Designing a minibinder for Immunity protein 44

How can a small helical protein cover exposed aromatic rings while also accommodating the charged side chains and backbone groups beside them? This site on Immunity protein 44, from Flavobacteriaceae, poses that problem: burying nonpolar surface is favorable, but polar groups that lose water need new partners.

Target sequence: MNLGLAIYASREVTTDSIIELSNELKEHYDTIDFGKGIQSVSIGIICVSKNFEPFFKQRKPKYTKDKKETEIDGIKITIEKAFEYDCKIVFEQYQEADSLGKKQLLAAEILKTTKEIFEKKKINDFKENKFVEDLEIYFKNQGYLQETLT

Starting binder, 85 residues: MSKEFYKFIKELGKLNEKVNKLYEKSDTEKPEKIKKKAKKYLKKMEKLEKKYFKMDNPDVSEKEKKGLLFIMKYVKYDLRRMLQI

The two are predicted to dock like this:
């Protein structure tokens, strides 16, 4: 496995579209080498109502370079070279979209956020430009990018 | 949106921002200092949850209420992670 990538959200936001997209990306990146500076990417989906969106800011990306033990849901795990960030989606748009529309909303925000992050952040031994280009090509090939989104 | 609910949203947003800043510092600050603040913020979060469930929110849709519960759950998850470092 060259890059472990996963998308996650709270149980109540997690739909088949998020689960399917996460599995698709995990399988796609399992065989692609972007360098050894990042071993995993975790993308958190923050679903917020449009009326409340101005009150909630996204976290800054977090890079855990050195080996660290942590705990998730009572299970101890070891993380190393893990890159974490969030994408914010508007609950009303997401809730009303069909299965394909949900994936299109997710893909648009994930790609936008990933581009913004890696324009500013350089990680040694990680091919940021190749990762972002590959992500965009994958989303285009799956039909998840719509030019009419504004 | 009622004045009471607007005040609640502002308080929750401010707490979320503090938790985000604590998360950003969690790799560089002393673990005991991080754990102390995380415990404090978790108590504040629990207090806000109690206030949320007691409020009458006639202008907030069930979808919006559900979205707020998601955010509060996410913030508590982050705090619990920081208590374990």
């Amino acid at each position: 496995m060259n890059l472990g990538l996963a998308i996650y959200a709270s149980r109540e936001v997690t739909t088949d579209s998020i689960i399917e997209l996460s599995n698709e990306l995990k399988e796609h990146y399992d065989t692609i080498d972007f360098g050894k500076g990042i071993q995993s990417v975790s993308i958190g989906i923050i679903c917020v109502s449009k009326n409340f969106e101005p009150f909630f800011k996204q976290r800054k990306p977090k890079y855990t370079k050195d080996k660290k033990e942590t705990e998730i849901d009572g299970i101890k795990i070891t993380i190393e070279k893990a890159f974490e960030y969030d994408c914010k989606i508007v609950f009303e748009q997401y809730q009303e979209a069909d299965s394909l529309g949900k994936k299109q909303l997710l893909a648009a925000e994930i790609l936008k956020t990933t581009k913004e992050i890696f324009e500013k952040k350089k990680i040694n031994d990680f091919k940021e430009n190749k990762f972002v280009e590959d992500l965009e090509i994958y989303f285009k090939n799956q039909g998840y990018l719509q030019e009419t989104l504004t | 949106m009622s004045k009471e609910f607007y005040k609640f949203i502002k308080e929750l947003g401010k707490l979320n921002e503090k938790v985000n800043k604590l998360y950003e510092k969690s790799d560089t600050e002393k673990p005991e200092k991080i754990k102390k603040k995380a415990k404090k913020y978790l108590k504040k979060m629990e207090k806000l949850e109690k206030k949320y469930f007691k409020m009458d929110n006639p202008d907030v849709s069930e979808k919006e209420k559900k979205g707020l519960l998601f955010i509060m759950k996410y913030v508590k998850y982050d705090l619990r992670r920081m208590l374990q470092i």

The binder's first and third helices meet target F52, F55 and F56 and a basic stretch from K57 to K62. All structures and effects on binding are computed, and none has been tested experimentally. Each candidate carries mutations in the parent, the best binder so far, and replaces it only when predicted to be better.

Would one expect F70M+Q84V to bind less well than the parent?

Prediction: No, comparable binding is expected. In helix 3, M70 keeps the ring's contacts with target E12 and V13 but loses F91, while V84 settles against target E71. Binder R81 also nears the like-charged target R59. Gains and losses may cancel.

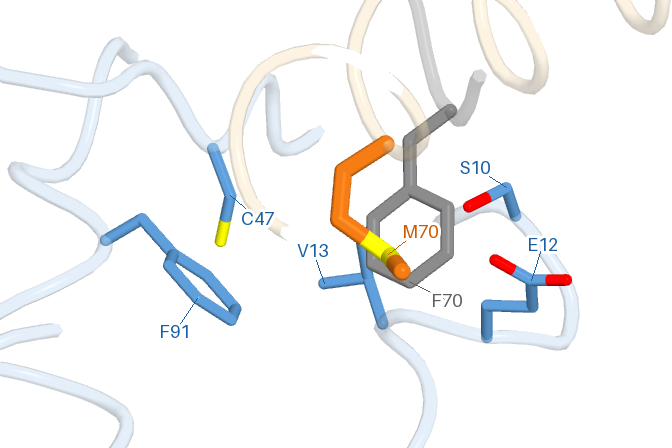
F70M is shown near target E12, V13 and F91, with the old side chain gray, the new one orange and target residues blue. These views use one predicted model apiece and draw its polar contacts as dashes; the description keeps to bonds found in a majority of the models.

Does K10L+Y23L+D27A leave affinity intact?

Prediction: No, predicted affinity drops, and no reliable bound arrangement emerges. In the parent, K10 lies against target F55, Y23 hydrogen-bonds to target E84, and loop residue D27 pairs with target K62 and K68. Nonpolar replacements cannot make those polar links, a plausible cause.

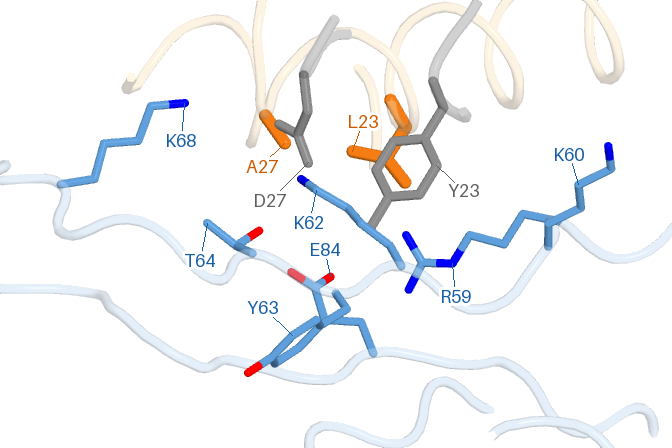
Y23L+D27A is shown with target R59, K62, K68 and E84.

Is the binder improved by F70N?

Prediction: It appears not; modeled binding holds level. Asparagine gives up packing with target E12 and F91 but hydrogen-bonds to target S10 and the C47 backbone, apparently an even trade. Elsewhere, binder E24 loses its bond to the target K60 backbone.

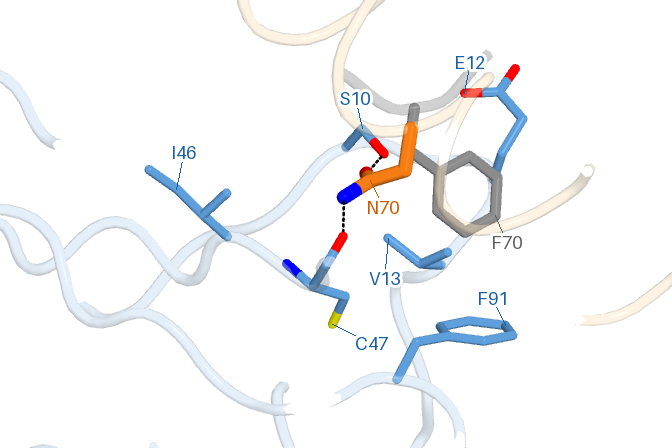
F70N appears beside target S10, V13 and C47.

Does K63T+L68I+K73Y hurt binding?

Prediction: No, computed binding is essentially unchanged. Along helix 3, T63 exchanges a salt bridge to target E96 for contact with F91 and E92. I68 keeps target F52 but loses F56, and Y73 only grazes target S10.

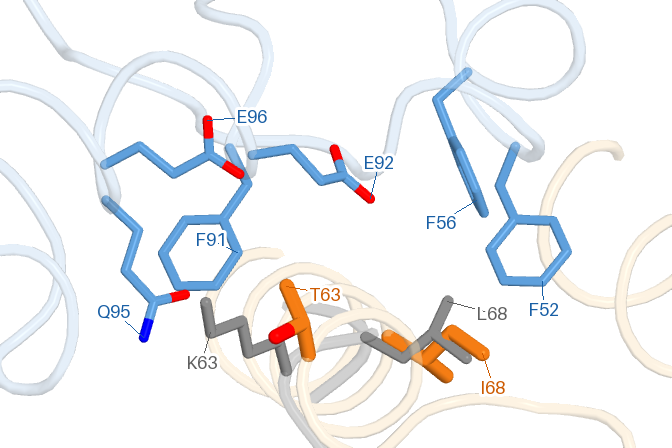
K63T+L68I is drawn with target F52, F56, F91, E92 and E96.

Is it correct to say that R81M outperforms the parent?

Prediction: Incorrect; expected performance is on par. This helix 3 arginine only skims target E84, and methionine only skims target T70 and I72, so little seems at stake.

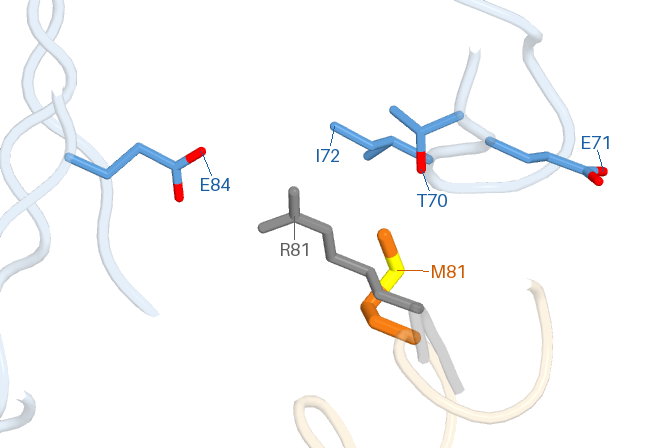
R81M is shown near target T70, I72 and E84.

Would one anticipate weaker binding from Y6L+K10Y+D27F?

Prediction: Yes, weaker binding is anticipated, and the binder's placement becomes uncertain. In the parent, Y6 and K10 of helix 1 both cover target F55. Phenylalanine at 27 cannot form salt bridges with target K62 and K68, so either region could account for the loss.

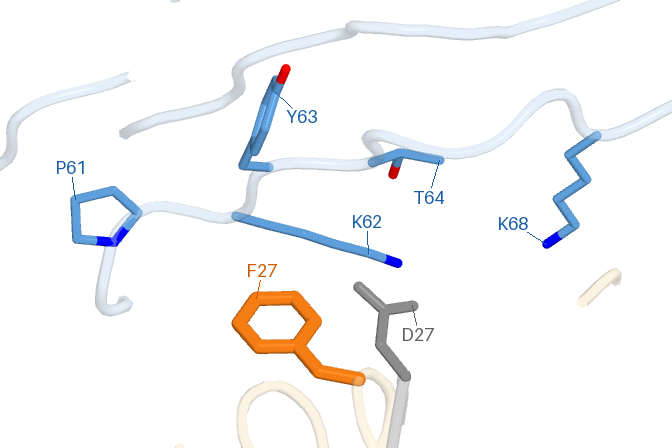
D27F is drawn with target K62, T64 and K68.

Does N16T+Y77F leave affinity intact?

Prediction: Yes, modeled affinity is intact. T16 in helix 1 still meets target F56, F77 in helix 3 turns a marginal contact into packing with target Y8 and I72, and binder E17 pairs with target K57. The contacts do not explain why these additions bring no benefit.

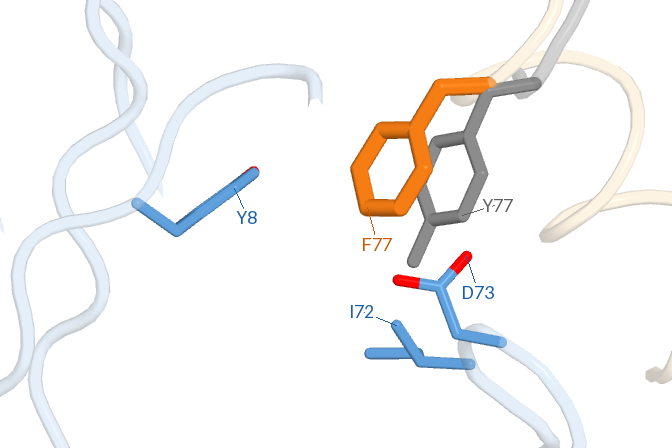
Y77F appears with target Y8 and I72.

Is the binder improved by F5I+Y23R+K73H?

Prediction: It appears so, and this candidate becomes the parent. In helix 1, R23 replaces tyrosine's hydrogen bond to target E84 with a salt bridge and bonds to the target K60 backbone, though it lies near the positive R59. H73 hydrogen-bonds to target E12, which lysine hardly reaches. Together these gains may outweigh the contact with target F52 lost at position 5.

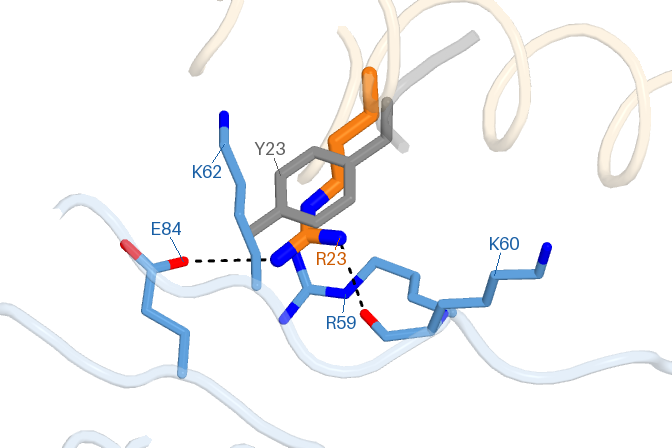
Y23R is shown with target R59, K60, K62 and E84.

Does I9V hurt binding?

Prediction: No, computed binding is essentially unchanged. The smaller helix 1 side chain keeps target F52 and F55 and also meets F56, suggesting that either branched residue suits these rings.

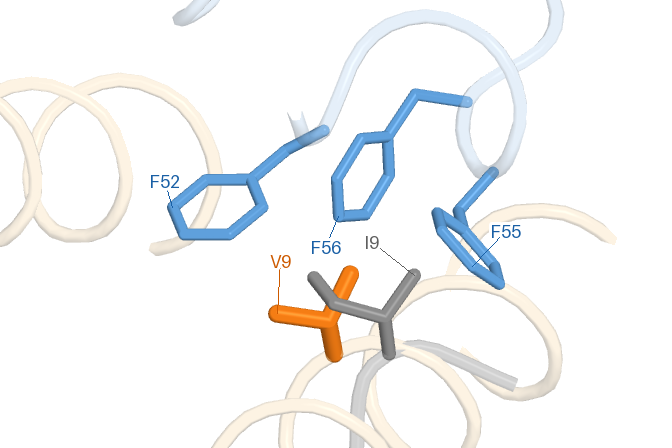
I9V is drawn beside target F52, F55 and F56.

Is it correct to say that L68R+F70V+D78K outperforms the parent?

Prediction: Incorrect; it is predicted to bind far worse, with no dependable model of the complex. In helix 3, R68 puts a charge where leucine covers target F52, and V70 shrinks the side chain facing target E12, V13 and F91. K78 reverses the charge paired with target R59. Both charge changes look costly, though neither is tested alone.

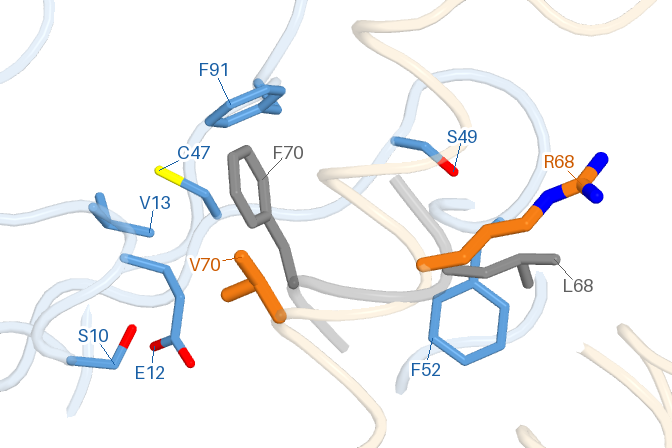
L68R+F70V is shown with target E12, V13, F52 and F91.

Would one expect Y6F+L68V to bind less well than the parent?

Prediction: Yes, weaker binding is expected. F6 still meets target F55 and V68 still meets target F52, while binder D78 loses some contact with target R59. The shorter valine or the missing hydroxyl may matter, but the contacts leave the cause open.

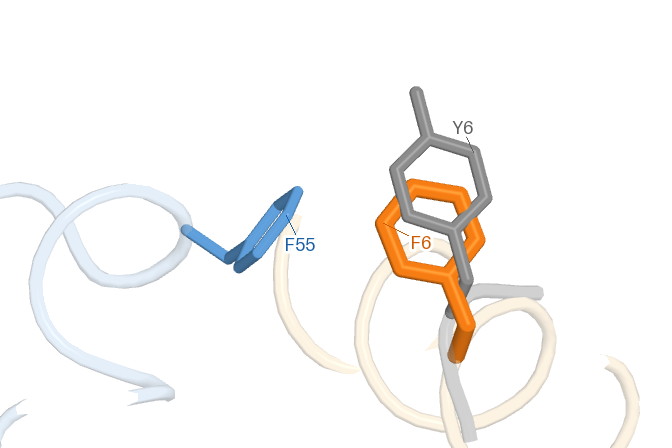
Y6F appears next to target F55.

Does I9V+K63Y+Y74F leave affinity unchanged?

Prediction: No, predicted affinity increases, giving a new parent. Binder Y63 trades the salt bridge to target E96 for packing against E92 and Q95. In helix 3, F74 stays against target I46 and R59 but sheds hydrogen bonds to R59 and D86. V9 again adds target F56, and binder M1 and V60 reach target F52. Since I9V alone is neutral, the gain probably involves one or both new rings.

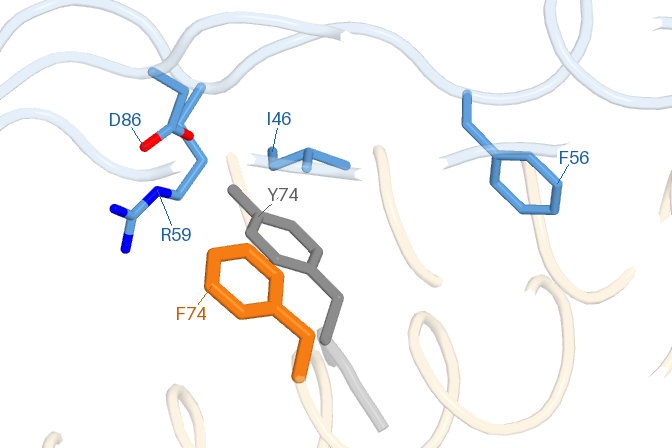
Y74F is drawn with target I46, R59 and D86.

Is the binder improved by Y63L+L68M?

Prediction: It appears not; modeled binding worsens. L63 exchanges target Q95 for F91, and M68 keeps target F52 but loses F56. Binder V60 also leaves target F52, so thinner coverage of these two rings may contribute.

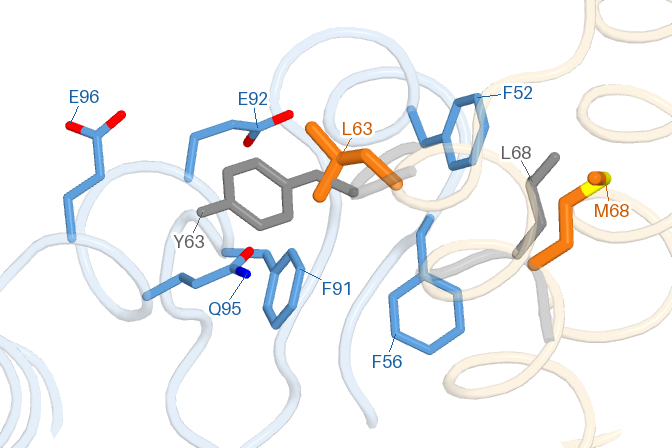
Y63L+L68M is shown with target F52, F56, F91, E92 and Q95.

Does L12Y+R23H+E24K hurt binding?

Prediction: Yes, computed binding suffers greatly. Along helix 1, Y12 still meets target F56, but H23 offers target E84 a hydrogen bond in place of a salt bridge and loses the K60 backbone. Where E24 rests against target K60, K24 only brushes K60 and K62. Poorer charge matching is a plausible cause, though the added bulk at 12 may share the blame.

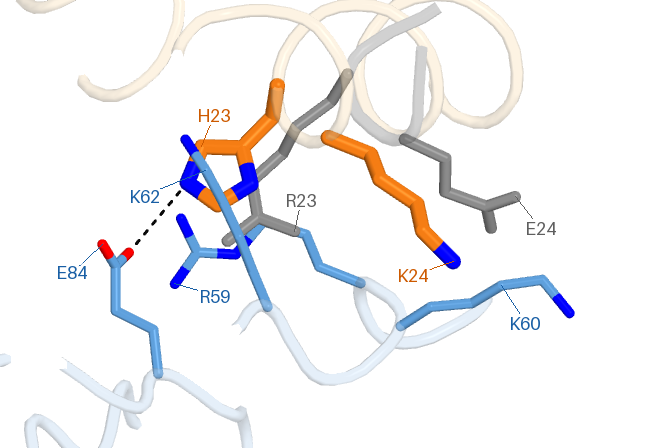
R23H+E24K appears with target R59, K60, K62 and E84.

Is it correct to say that K21D+F70N outperforms the parent?

Prediction: Correct; it is predicted to bind better and becomes the parent. N70 gives up packing with target I46 and again hydrogen-bonds to target S10 and the C47 backbone. In helix 1, D21 replaces a lysine with no lasting contact and just reaches target K60, while binder E24 gains a salt bridge to K60. F70N alone is neutral in the starting binder, so the gain may reflect the charge reversal near the basic stretch or the changed parent.

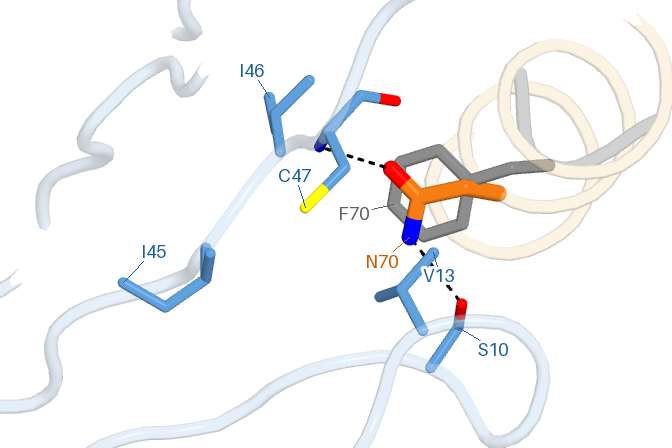
F70N is drawn with target S10, V13, I46 and C47.

Would one anticipate weaker binding from D27Y+V60F?

Prediction: Yes, weaker binding is anticipated. Both positions lie in loops. F60 meets target F52 as valine does, but Y27 merely lies against target K62, giving up salt bridges to K62 and K68. Binder E24 also loses its pairing with target K60. The missing charge pairs are the likelier explanation.

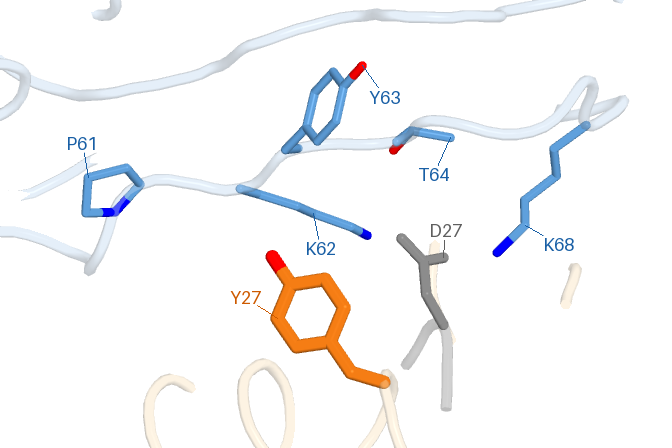
D27Y is shown near target K62, T64 and K68.

Does N20S leave affinity unchanged?

Prediction: No, modeled affinity increases, and the mutation is carried forward. Serine in helix 1 keeps the contact with target R59 and adds a hydrogen bond to the K60 backbone, while binder D27 reaches target T64. The shorter side chain may let the helix sit closer.

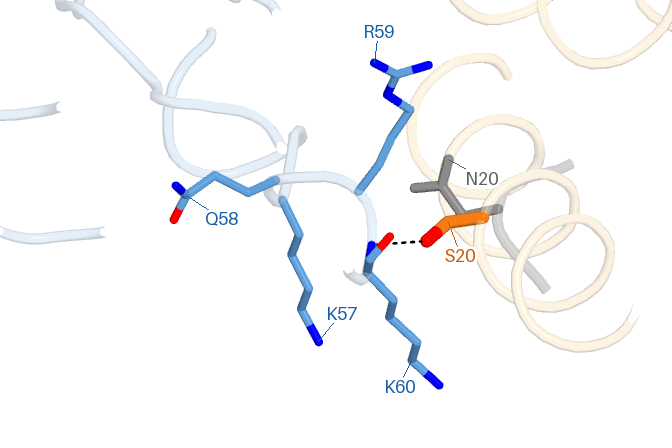
N20S appears beside target K57, R59 and K60.

Is the binder improved by G13R?

Prediction: It appears not; computed binding worsens. Arginine in helix 1 lies across target F55 and F56, which glycine scarcely reaches, but binder E17, S20 and E24 lose contacts with target K57, R59 and K60, respectively. Its bulk or charge may push the helix away from the basic stretch.

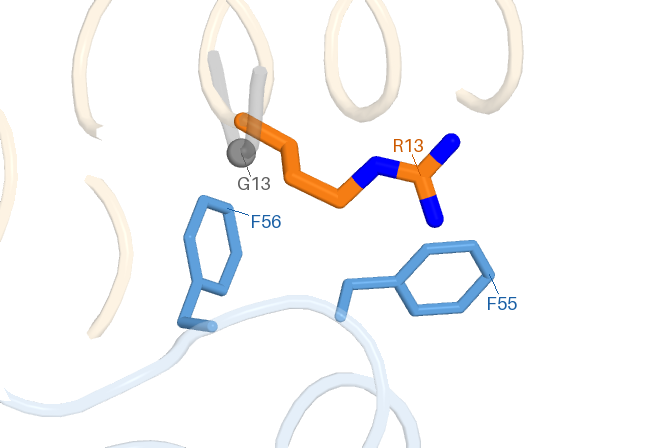
G13R is drawn with target F55 and F56.

The best binder is therefore the N20S candidate, carrying F5I+I9V+N20S+K21D+Y23R+K63Y+F70N+K73H+Y74F in all. It is predicted to bind far better than the start.

Final sequence: MSKEIYKFVKELGKLNEKVSDLREKSDTEKPEKIKKKAKKYLKKMEKLEKKYFKMDNPDVSEYEKKGLLNIMHFVKYDLRRMLQI

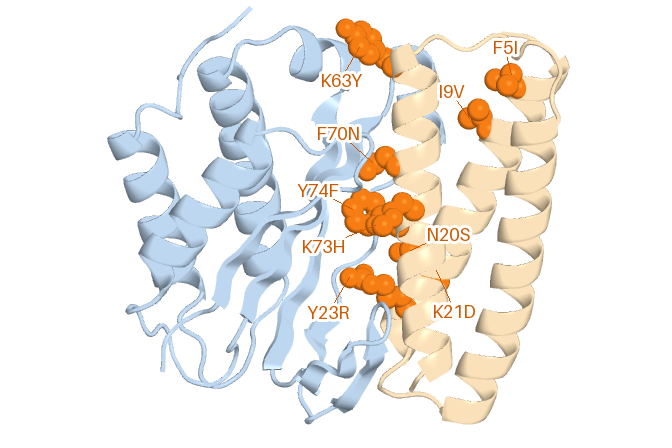
The final complex shows the target in pale blue, the binder in pale orange and the side chains that differ from the start as orange spheres.

What does this target want from a binder? The predictions favor a largely nonpolar cover for target F52, F55 and F56, supplied by binder Y6, valine or isoleucine at 9, L12, L68 and I71. Facing the basic stretch, they favor acidic binder residues at 17, 21, 24, 27 and 78, a small hydrogen-bonding serine at 20, and arginine at 23 to reach target E84. Helix 3 does well with rings at 63 and 74 and polar residues at 70 and 73, although each of these improves the predictions only as part of a combination.

The predictions disfavor arginine at binder position 13. They also disfavor combinations that remove D27, put lysine at 24 or 78, or replace L68 with arginine, valine or methionine. Added contact alone is a poor guide, especially when it costs existing charge pairs.